Target, the toxin ParE1/3/4 from Micrococcales: MSVRRVVTSASADEDILGAIDYYVLSGAIDAASGFIDALQDAKDLIAEFPAIGSSRFALETEILDLRDVGVKRFPFIIFYTDDADAVRIHRVLHNSRDLPVGLAGA

Starting binder, a nanobody (VHH): EVQLVESGGGLVQAGGSLRLSCAASGSSLRVFLMRWYRQAPGKQRELVASITSGGNTAYVDSVKGRFTISRDNAENTLYLQMNSLKPEDTAVYYCWDFRSLDDSRDYWGQGTQVTVSS

The two are predicted to dock like this:
Amino acid sequence: MSVRRVVTSASADEDILGAIDYYVLSGAIDAASGFIDALQDAKDLIAEFPAIGSSRFALETEILDLRDVGVKRFPFIIFYTDDADAVRIHRVLHNSRDLPVGLAGA
Amino acid sequence: EVQLVESGGGLVQAGGSLRLSCAASGSSLRVFLMRWYRQAPGKQRELVASITSGGNTAYVDSVKGRFTISRDNAENTLYLQMNSLKPEDTAVYYCWDFRSLDDSRDYWGQGTQVTVSS
């Protein structure tokens, strides 16, 4: 078995849209492109290595299989689980603005 | 499979206008970001304009005030209204979108030629 299928939840899609809106609204068009590339790289990483993410928020959220990885060069964290059918991204949250409120709303 | 098809290019005199369209087909996935790029002969492809799903827009400085990006969500169509065209706007114009993290990365159209004569 090589690469796992990765899917995003509706909440994760909203998180991603909000981040892209933020960079576009701020005039940081190159940052929006960089953020998209870094998201894709992180997705590819967890598709190949689902167990690579940290479990540091699993107890706090009471989601025992919750893992997280950072979005390189950007202050965002991907929260995911390695489910039977797919690796499922639940949230993509800003590490200083959205935690812990974003996790509570997952 | 997602296909992006540009249209509306052509030959126009300087000071003229063109309206480019990009029709998206073959997907129900949510589009996060759409853009127009252009590539002049012998040059690298460059960003022209961006629009988010929420309708927020951004432009490169050289086209601000002359070009307007818009989208029609009901018809899944992206537009670029180009006014006050200059010879330096001559390029192949490409539609681009970023749809879903769980799909292929980004999608590109095949391009439409815009030629602005003096």

The site is a mostly helical face of the target. Ile16, Leu17, Ile20, Val24, Leu25, Ile29, Ile36 and Leu39 form a hydrophobic surface, bordered by Asp13, Asp21, Ser33, Gln40, Lys43 and Asp44, with a strand carrying Thr8 alongside. Residues are numbered sequentially along each chain, not by an antibody scheme.

All structures and binding effects described here are predictions, and none has been measured. Each variant makes replacements in the binder and is compared with the current lead, initially the starting design.

## Variant 1: CDR1

Arg30→Tyr ranks about the same as the starting design. The arginine only grazes the target's Glu14 and Leu17, while the tyrosine rests against Asp13. This peripheral contact brings no evident gain, and arginine stays.

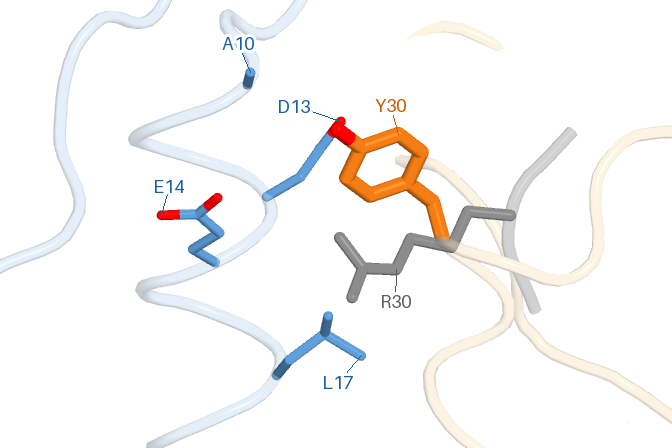
Arg30→Tyr near the target's Asp13, Glu14 and Leu17, with the old side chain gray, the new one orange and target residues blue. Here and below, any dashes link polar atoms that lie close in one sampled model; some don't hold up in repeat predictions, and the text doesn't count them.

## Variant 2: CDR3

Arg105→Leu leaves the ranking essentially unchanged and is not kept. Arg105 lies against the target's Gln40 and forms salt bridges with Asp41 and Asp44. Leucine makes no lasting contact, though the binder's Asp102 gains hydrogen bonds to the target's Thr8. Either these compensate, or the salt bridges contribute little.

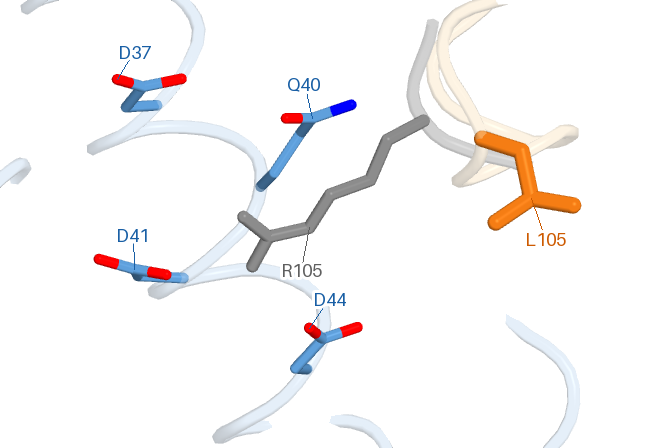
Arg105→Leu beside the target's Gln40, Asp41 and Asp44.

## Variant 3: CDR2

Tyr59→Trp is expected neither to help nor to hurt. Both rings merely brush the target's Ile29, so the larger one adds no useful packing. Tyrosine stays.

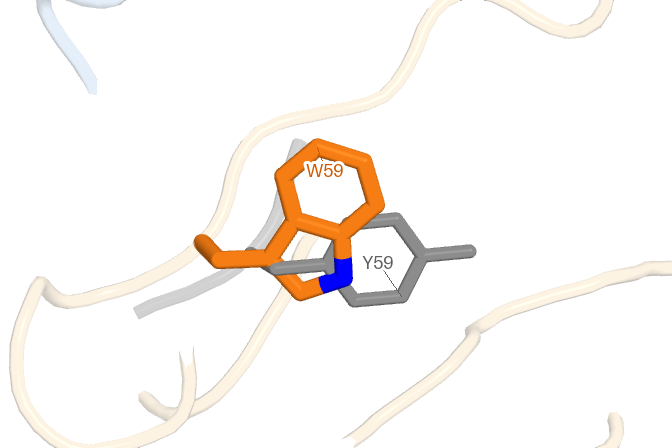
Tyr59→Trp, with no target residue close enough to be drawn.

## Variant 4: CDR3

With Arg105→Phe, the design ranks level with the current lead, which stands. Phenylalanine gives up the salt bridges and only skims the target's Gln40. Losing the charge again goes unpenalized, perhaps because ion pairs exposed to water often yield little net energy.

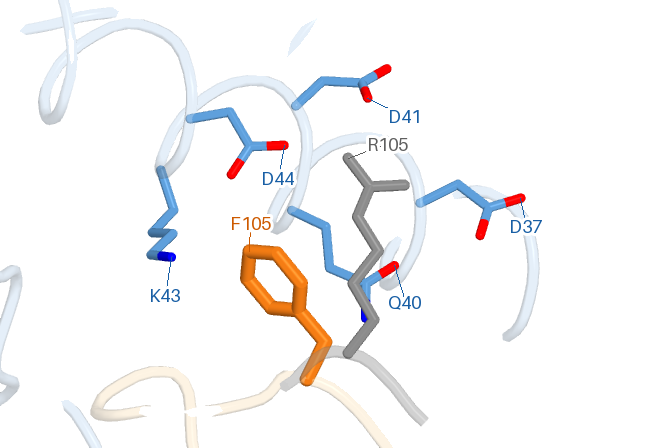
Arg105→Phe near the target's Gln40, Asp41, Lys43 and Asp44.

## Variant 5: CDR2

Thr52→His ranks worse and is dropped. Thr52 hydrogen-bonds to the target's Asp21 and fits against both Asp21 and Val24. The histidine variant has no reliable pose, so its contacts are unknown, but a ring may be too bulky for a spot that suits a small hydroxyl side chain.

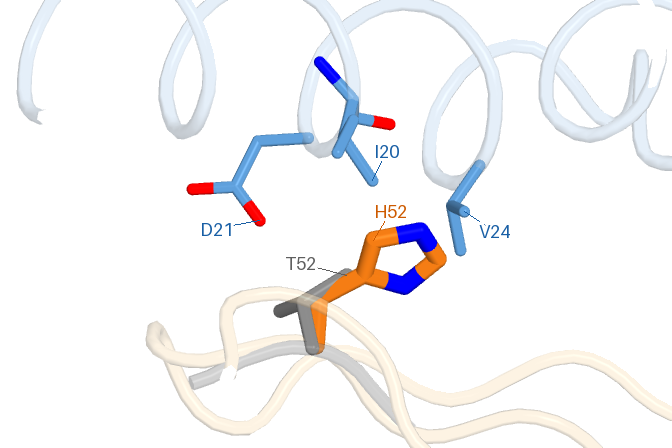
Thr52→His laid onto the earlier design's pose, with the target's Ile20, Asp21 and Val24.

## Variant 6: CDR3

Leu101→Gly is expected to hurt. Leu101 reaches between the target's strand and helix, touching Thr8, Leu39, Gln40 and Lys43. With glycine, the complex cannot be modelled with confidence. Glycine both removes the side chain and loosens the backbone, and either could be responsible. Leucine is retained.

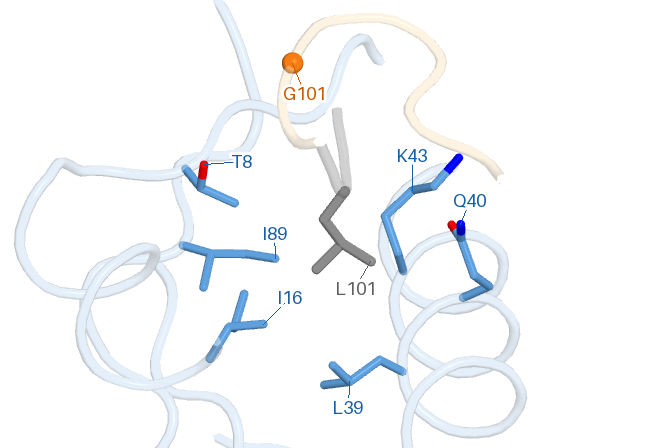
Leu101→Gly laid onto the earlier design's pose, among the target's Thr8, Ile16, Leu39, Gln40 and Lys43.

## Variant 7: CDR3

Phe98→Glu/Ser104→Tyr ranks far worse and is discarded. Phe98 covers the target's Ile20, Ile36 and Gln40, whereas Ser104 has only a glancing contact with Gln40. No dependable pose emerges for the variant. Putting a carboxylate against two isoleucines is the likelier problem, although the tyrosine's effect cannot be separated out.

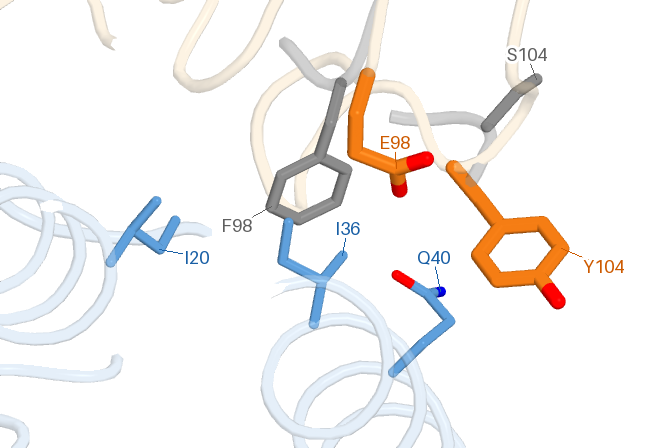
Phe98→Glu/Ser104→Tyr with the target's Ile20, Ile36 and Gln40.

## Variant 8: CDR3

Arg105→Glu makes no appreciable difference to the ranking and is not adopted. Glutamate hardly reaches the target's Gln40 and forms no salt bridge. That even a reversed charge is tolerated near Asp41 and Asp44 suggests this side chain can turn away into solvent.

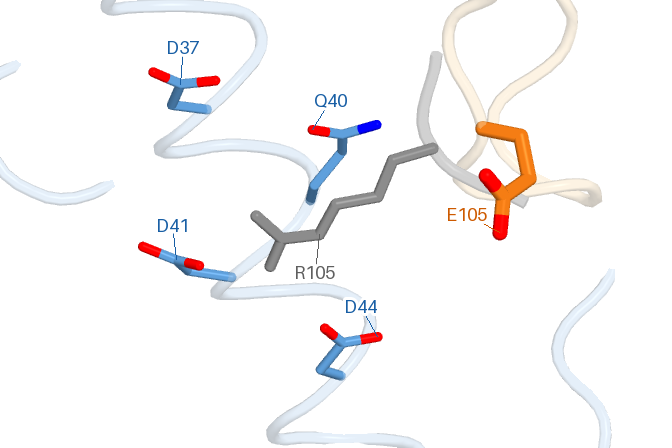
Arg105→Glu near the target's Gln40, Asp41 and Asp44.

## Variant 9: CDR1 and CDR2

Leu29→Ser/Gly54→Asn ranks far better and becomes the current lead. Binder position 29 has no sustained target contact with either residue. Gly54 has none either, but Asn54 settles against the target's Leu17 and Asp21 and hydrogen-bonds to Asp21.

An amide is a good donor for a carboxylate, and this one joins Thr52 on the same aspartate. It is the more visible explanation, though Ser29 could contribute by removing an exposed hydrophobic group or altering CDR1.

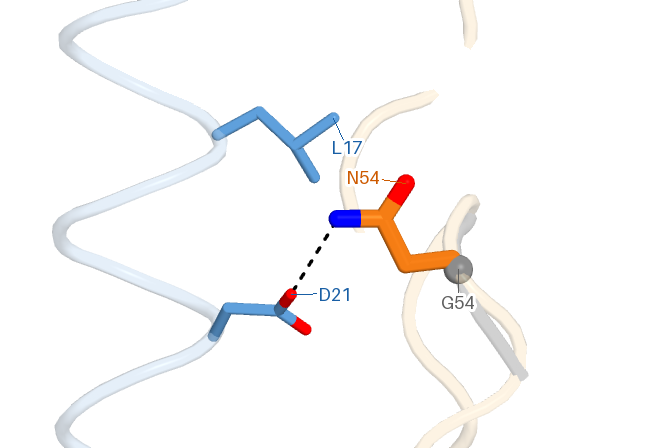
Gly54→Asn with the target's Leu17 and Asp21.

## Variant 10: CDR2

Thr52→Ile ranks far below the current lead and is rejected. Isoleucine still lies against the target's Asp21 and Val24 but cannot make the hydrogen bond, and the binder's Asn54 loses its packing against Leu17 and Asp21. Together with the histidine result, this suggests that position 52 needs a small polar side chain that leaves room for its neighbors.

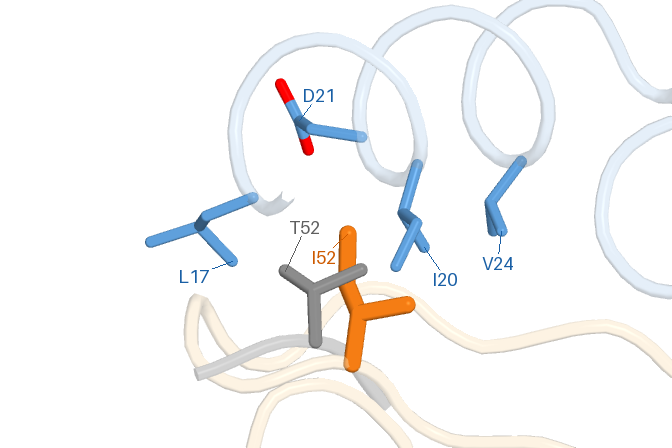
Thr52→Ile among the target's Leu17, Ile20, Asp21 and Val24.

## Variant 11: CDR1 and CDR2

Met34→Glu/Asn54→Gly is expected to hurt, so the current lead stands. Returning to glycine removes the packing against the target's Leu17 and Asp21 and the hydrogen bond to Asp21. This fits a useful role for Asn54 without isolating it. Position 34 stays clear of the target but normally points into the nanobody core, where a charge could be disruptive.

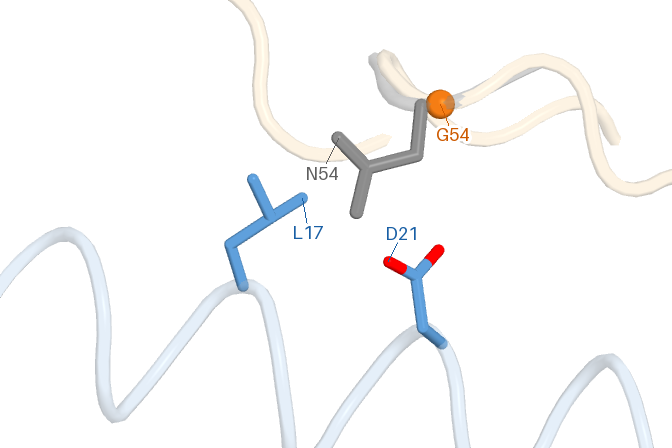
Asn54→Gly beside the target's Leu17 and Asp21.

## Variant 12: CDR3

Asp102→Ser ranks on a par with the current lead and is not kept. Asp102 leans on the target's Val7, while serine hydrogen-bonds to Thr8, including its backbone. The binder's Ser100 also gains a bond to the target's Asp13. These new bonds may do little more than replace bonds to water.

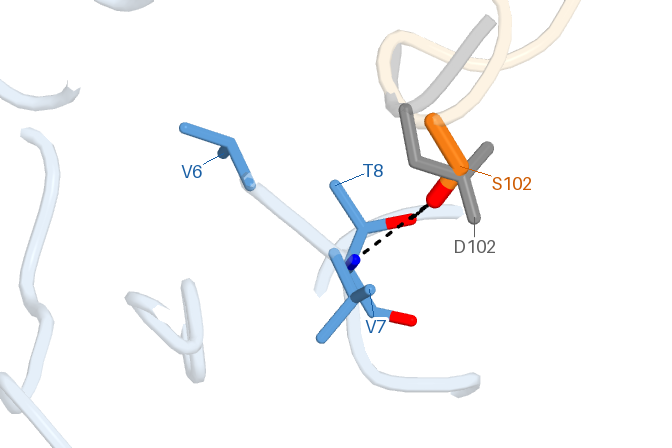
Asp102→Ser along the target's Val6, Val7 and Thr8.

## Variant 13: CDR2 and CDR3

The pair Asn56→Lys/Asp102→Ile ranks far worse and is set aside. In the current lead, Asn56 hydrogen-bonds to the target's Asp21 and rests on Leu25, and Asp102 touches Val7. The variant's placement is too uncertain to give contacts. Lysine might be too long for the polar cluster around Asp21, or isoleucine might distort CDR3, and the result does not distinguish between them.

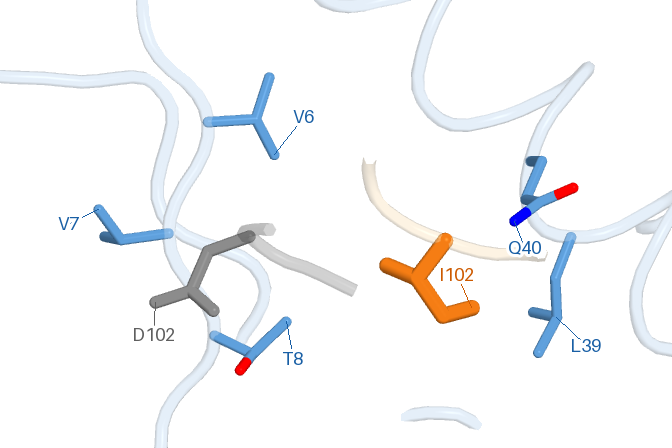
Asp102→Ile laid onto the earlier design's pose, near the target's Val6, Val7, Thr8, Leu39 and Gln40.

## Variant 14: CDR1

Arg35→Val is expected to be neutral, and arginine stays. The hydrogen bond to the target's Ser33 disappears, and valine makes no stable contact of its own. The binder's Leu33 and Trp96 now pack against the target's Ile36, while Asn54 loses touch with Leu17. The gains and losses may roughly cancel.

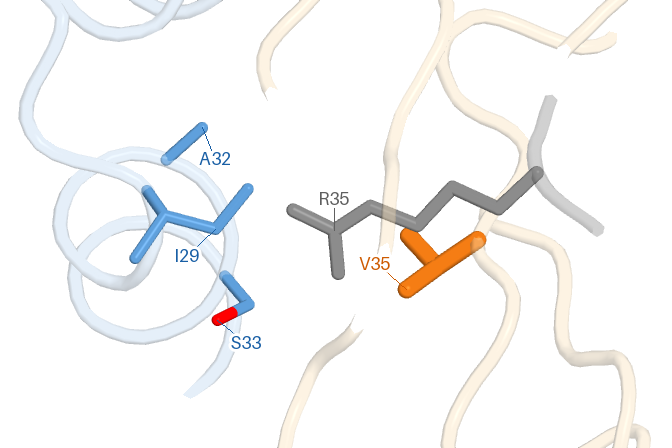
Arg35→Val near the target's Ile29, Ala32 and Ser33.

## Variant 15: CDR1 and CDR3

Arg30→Leu/Phe98→Tyr/Leu101→Thr ranks about even with the current lead and is not carried forward. Position 30 trades a salt bridge with the target's Glu14 for packing against Asp13. Tyr98 keeps the ring on Ile20 and Ile36 but loses Gln40. Thr101 retains none of leucine's contacts with Thr8, Ile16, Leu39, Gln40 and Lys43.

Elsewhere, the binder's Ser100 bonds to the target's Asp13, and Asp102 pairs with the target's Arg5, which may compensate. Leu101 is thus replaceable in this combination, so the earlier glycine result may partly reflect loop flexibility.

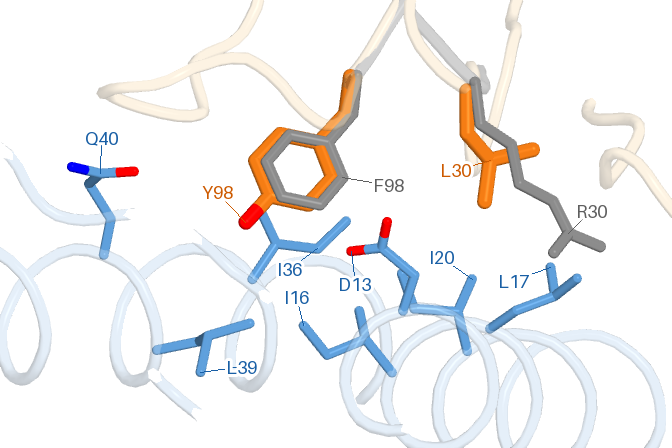
Phe98→Tyr and Arg30→Leu with the target's Asp13, Leu17, Ile20, Ile36 and Gln40.

## Variant 16: CDR1

Phe32→Leu is expected to help, and this variant becomes the current lead. Phe32 spans the target's Asp13, Ile16 and Ile20, whereas leucine touches only Ile16. The binder's Ser100 gains a hydrogen bond to Asp13, and Leu101 loses contact with Thr8. A smaller side chain may give Ser100 access to Asp13, but that bond also appears in neutral variants, so the contacts do not fully explain the gain.

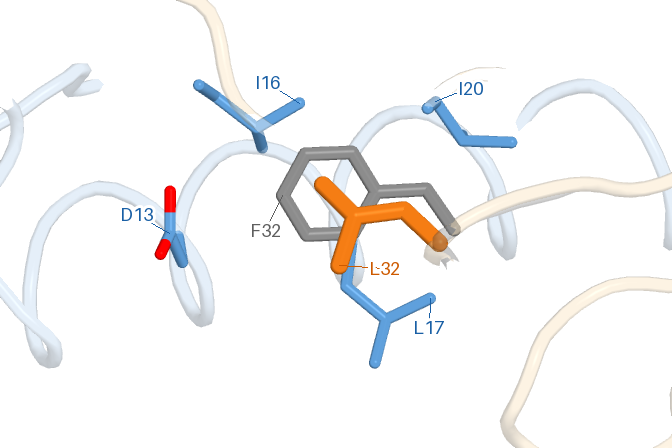
Phe32→Leu against the target's Asp13, Ile16, Leu17 and Ile20.

## Variant 17: all three CDRs

Leu32→Phe/Ser53→Gly/Asp106→Asn ranks better and takes over as the current lead. The restored Phe32 covers the target's Asp13, Ile16, Leu17 and Ile20. Gly53, like serine, only brushes Leu17. Asn106 hydrogen-bonds to Gln40, which aspartate only grazed.

The binder's Leu101 regains the target's Thr8, while Ser100 loses its bonds to Thr8 and Asp13, and Arg105 loses its salt bridge to Asp41. Since phenylalanine alone ranked below leucine, the gain probably involves Gly53, Asn106 or both. Glycine may ease the CDR2 turn, and asparagine removes a negative charge facing an acidic helix.

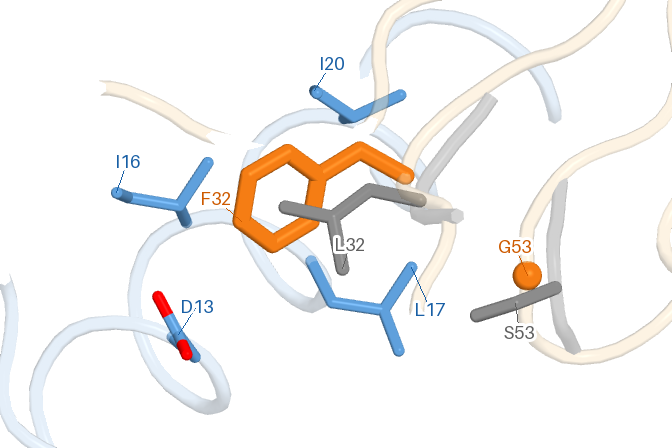
Leu32→Phe and Ser53→Gly with the target's Asp13, Ile16, Leu17 and Ile20.

## Variant 18: CDR3

In this new background, Asp102→Ser again ranks about the same and is left out. The backbone hydrogen bond between Asp102 and the target's Lys43 gives way to faint contacts with Val6, Val7, Thr8 and Lys43. The loop tip appears to accept either small polar residue.

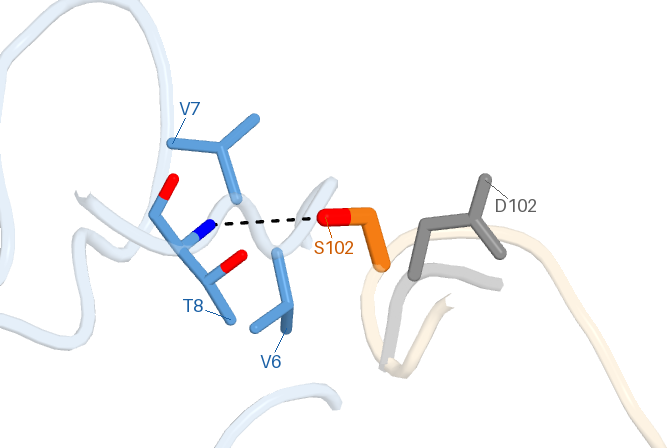
Asp102→Ser beside the target's Val6, Val7 and Thr8.

## Variant 19: CDR3

Arg105→Asn has no clear effect on the ranking, so arginine remains. The shorter amide loses the salt bridge with the target's Asp44 and scarcely meets Gln40. As with leucine, phenylalanine and glutamate, the contacts of Arg105 appear dispensable.

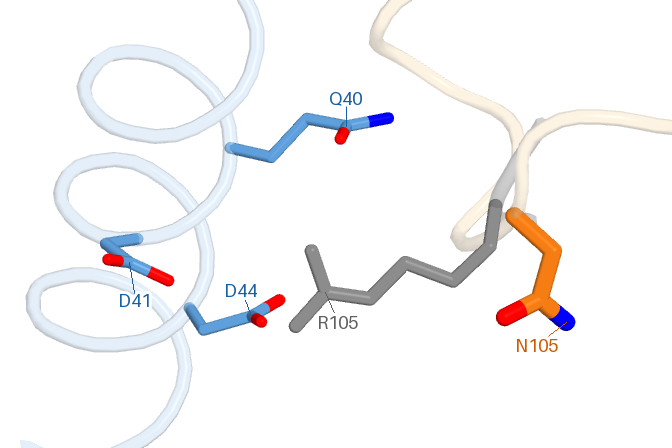
Arg105→Asn near the target's Gln40, Asp41 and Asp44.

## The final design

Variant 17 is the best overall. It ranks far better than the start, has a confidently predicted interface, and carries Leu29→Ser/Ser53→Gly/Gly54→Asn/Asp106→Asn.

Final sequence: EVQLVESGGGLVQAGGSLRLSCAASGSSSRVFLMRWYRQAPGKQRELVASITGNGNTAYVDSVKGRFTISRDNAENTLYLQMNSLKPEDTAVYYCWDFRSLDDSRNYWGQGTQVTVSS

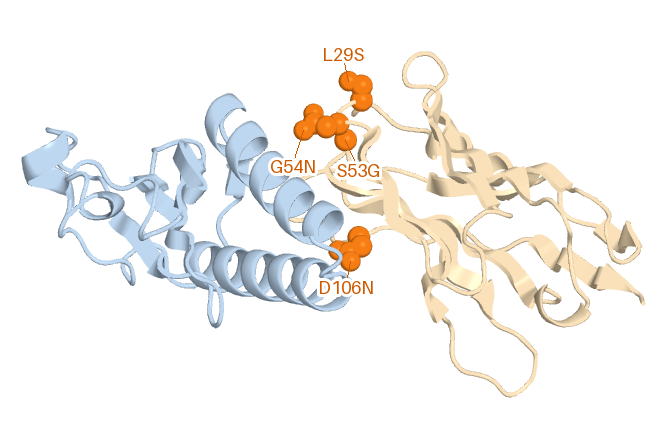
The whole final complex, with the target pale blue, the binder pale orange and the side chains that differ from the start as orange spheres.

## What the target wants

The predictions favor a hydrophobic center with compact polar groups around it. The binder's Phe32, Leu33 and Phe98 converge on the target's Ile20, with the two rings extending to Ile16, Leu17 and Ile36. Leu101 reaches toward Leu39, and framework Leu47 covers Ile29. Position 32 accepts leucine or phenylalanine. Position 98 appears to suit an aromatic ring, and tyrosine is tolerated there in combination.

The clearest polar preference is at the target's Asp21, which takes hydrogen bonds from the binder's Thr52, Asn54 and Asn56. Short, neutral donors are favored here. Asn106 offers a similar contact to the target's Gln40, and the best design pairs it with Gly53, though neither is tested alone.

The predictions argue against larger or nonpolar residues at binder position 52 and against glycine at 101. Glu98, Glu34 and Lys56 or Ile102 are also suspect, although each appears only in a double replacement. The single replacements tried at binder positions 30, 35, 59, 102 and 105 change little, so salt bridges and extra hydrogen bonds at the rim look less valuable than keeping the hydrophobic center and the cluster around Asp21 intact.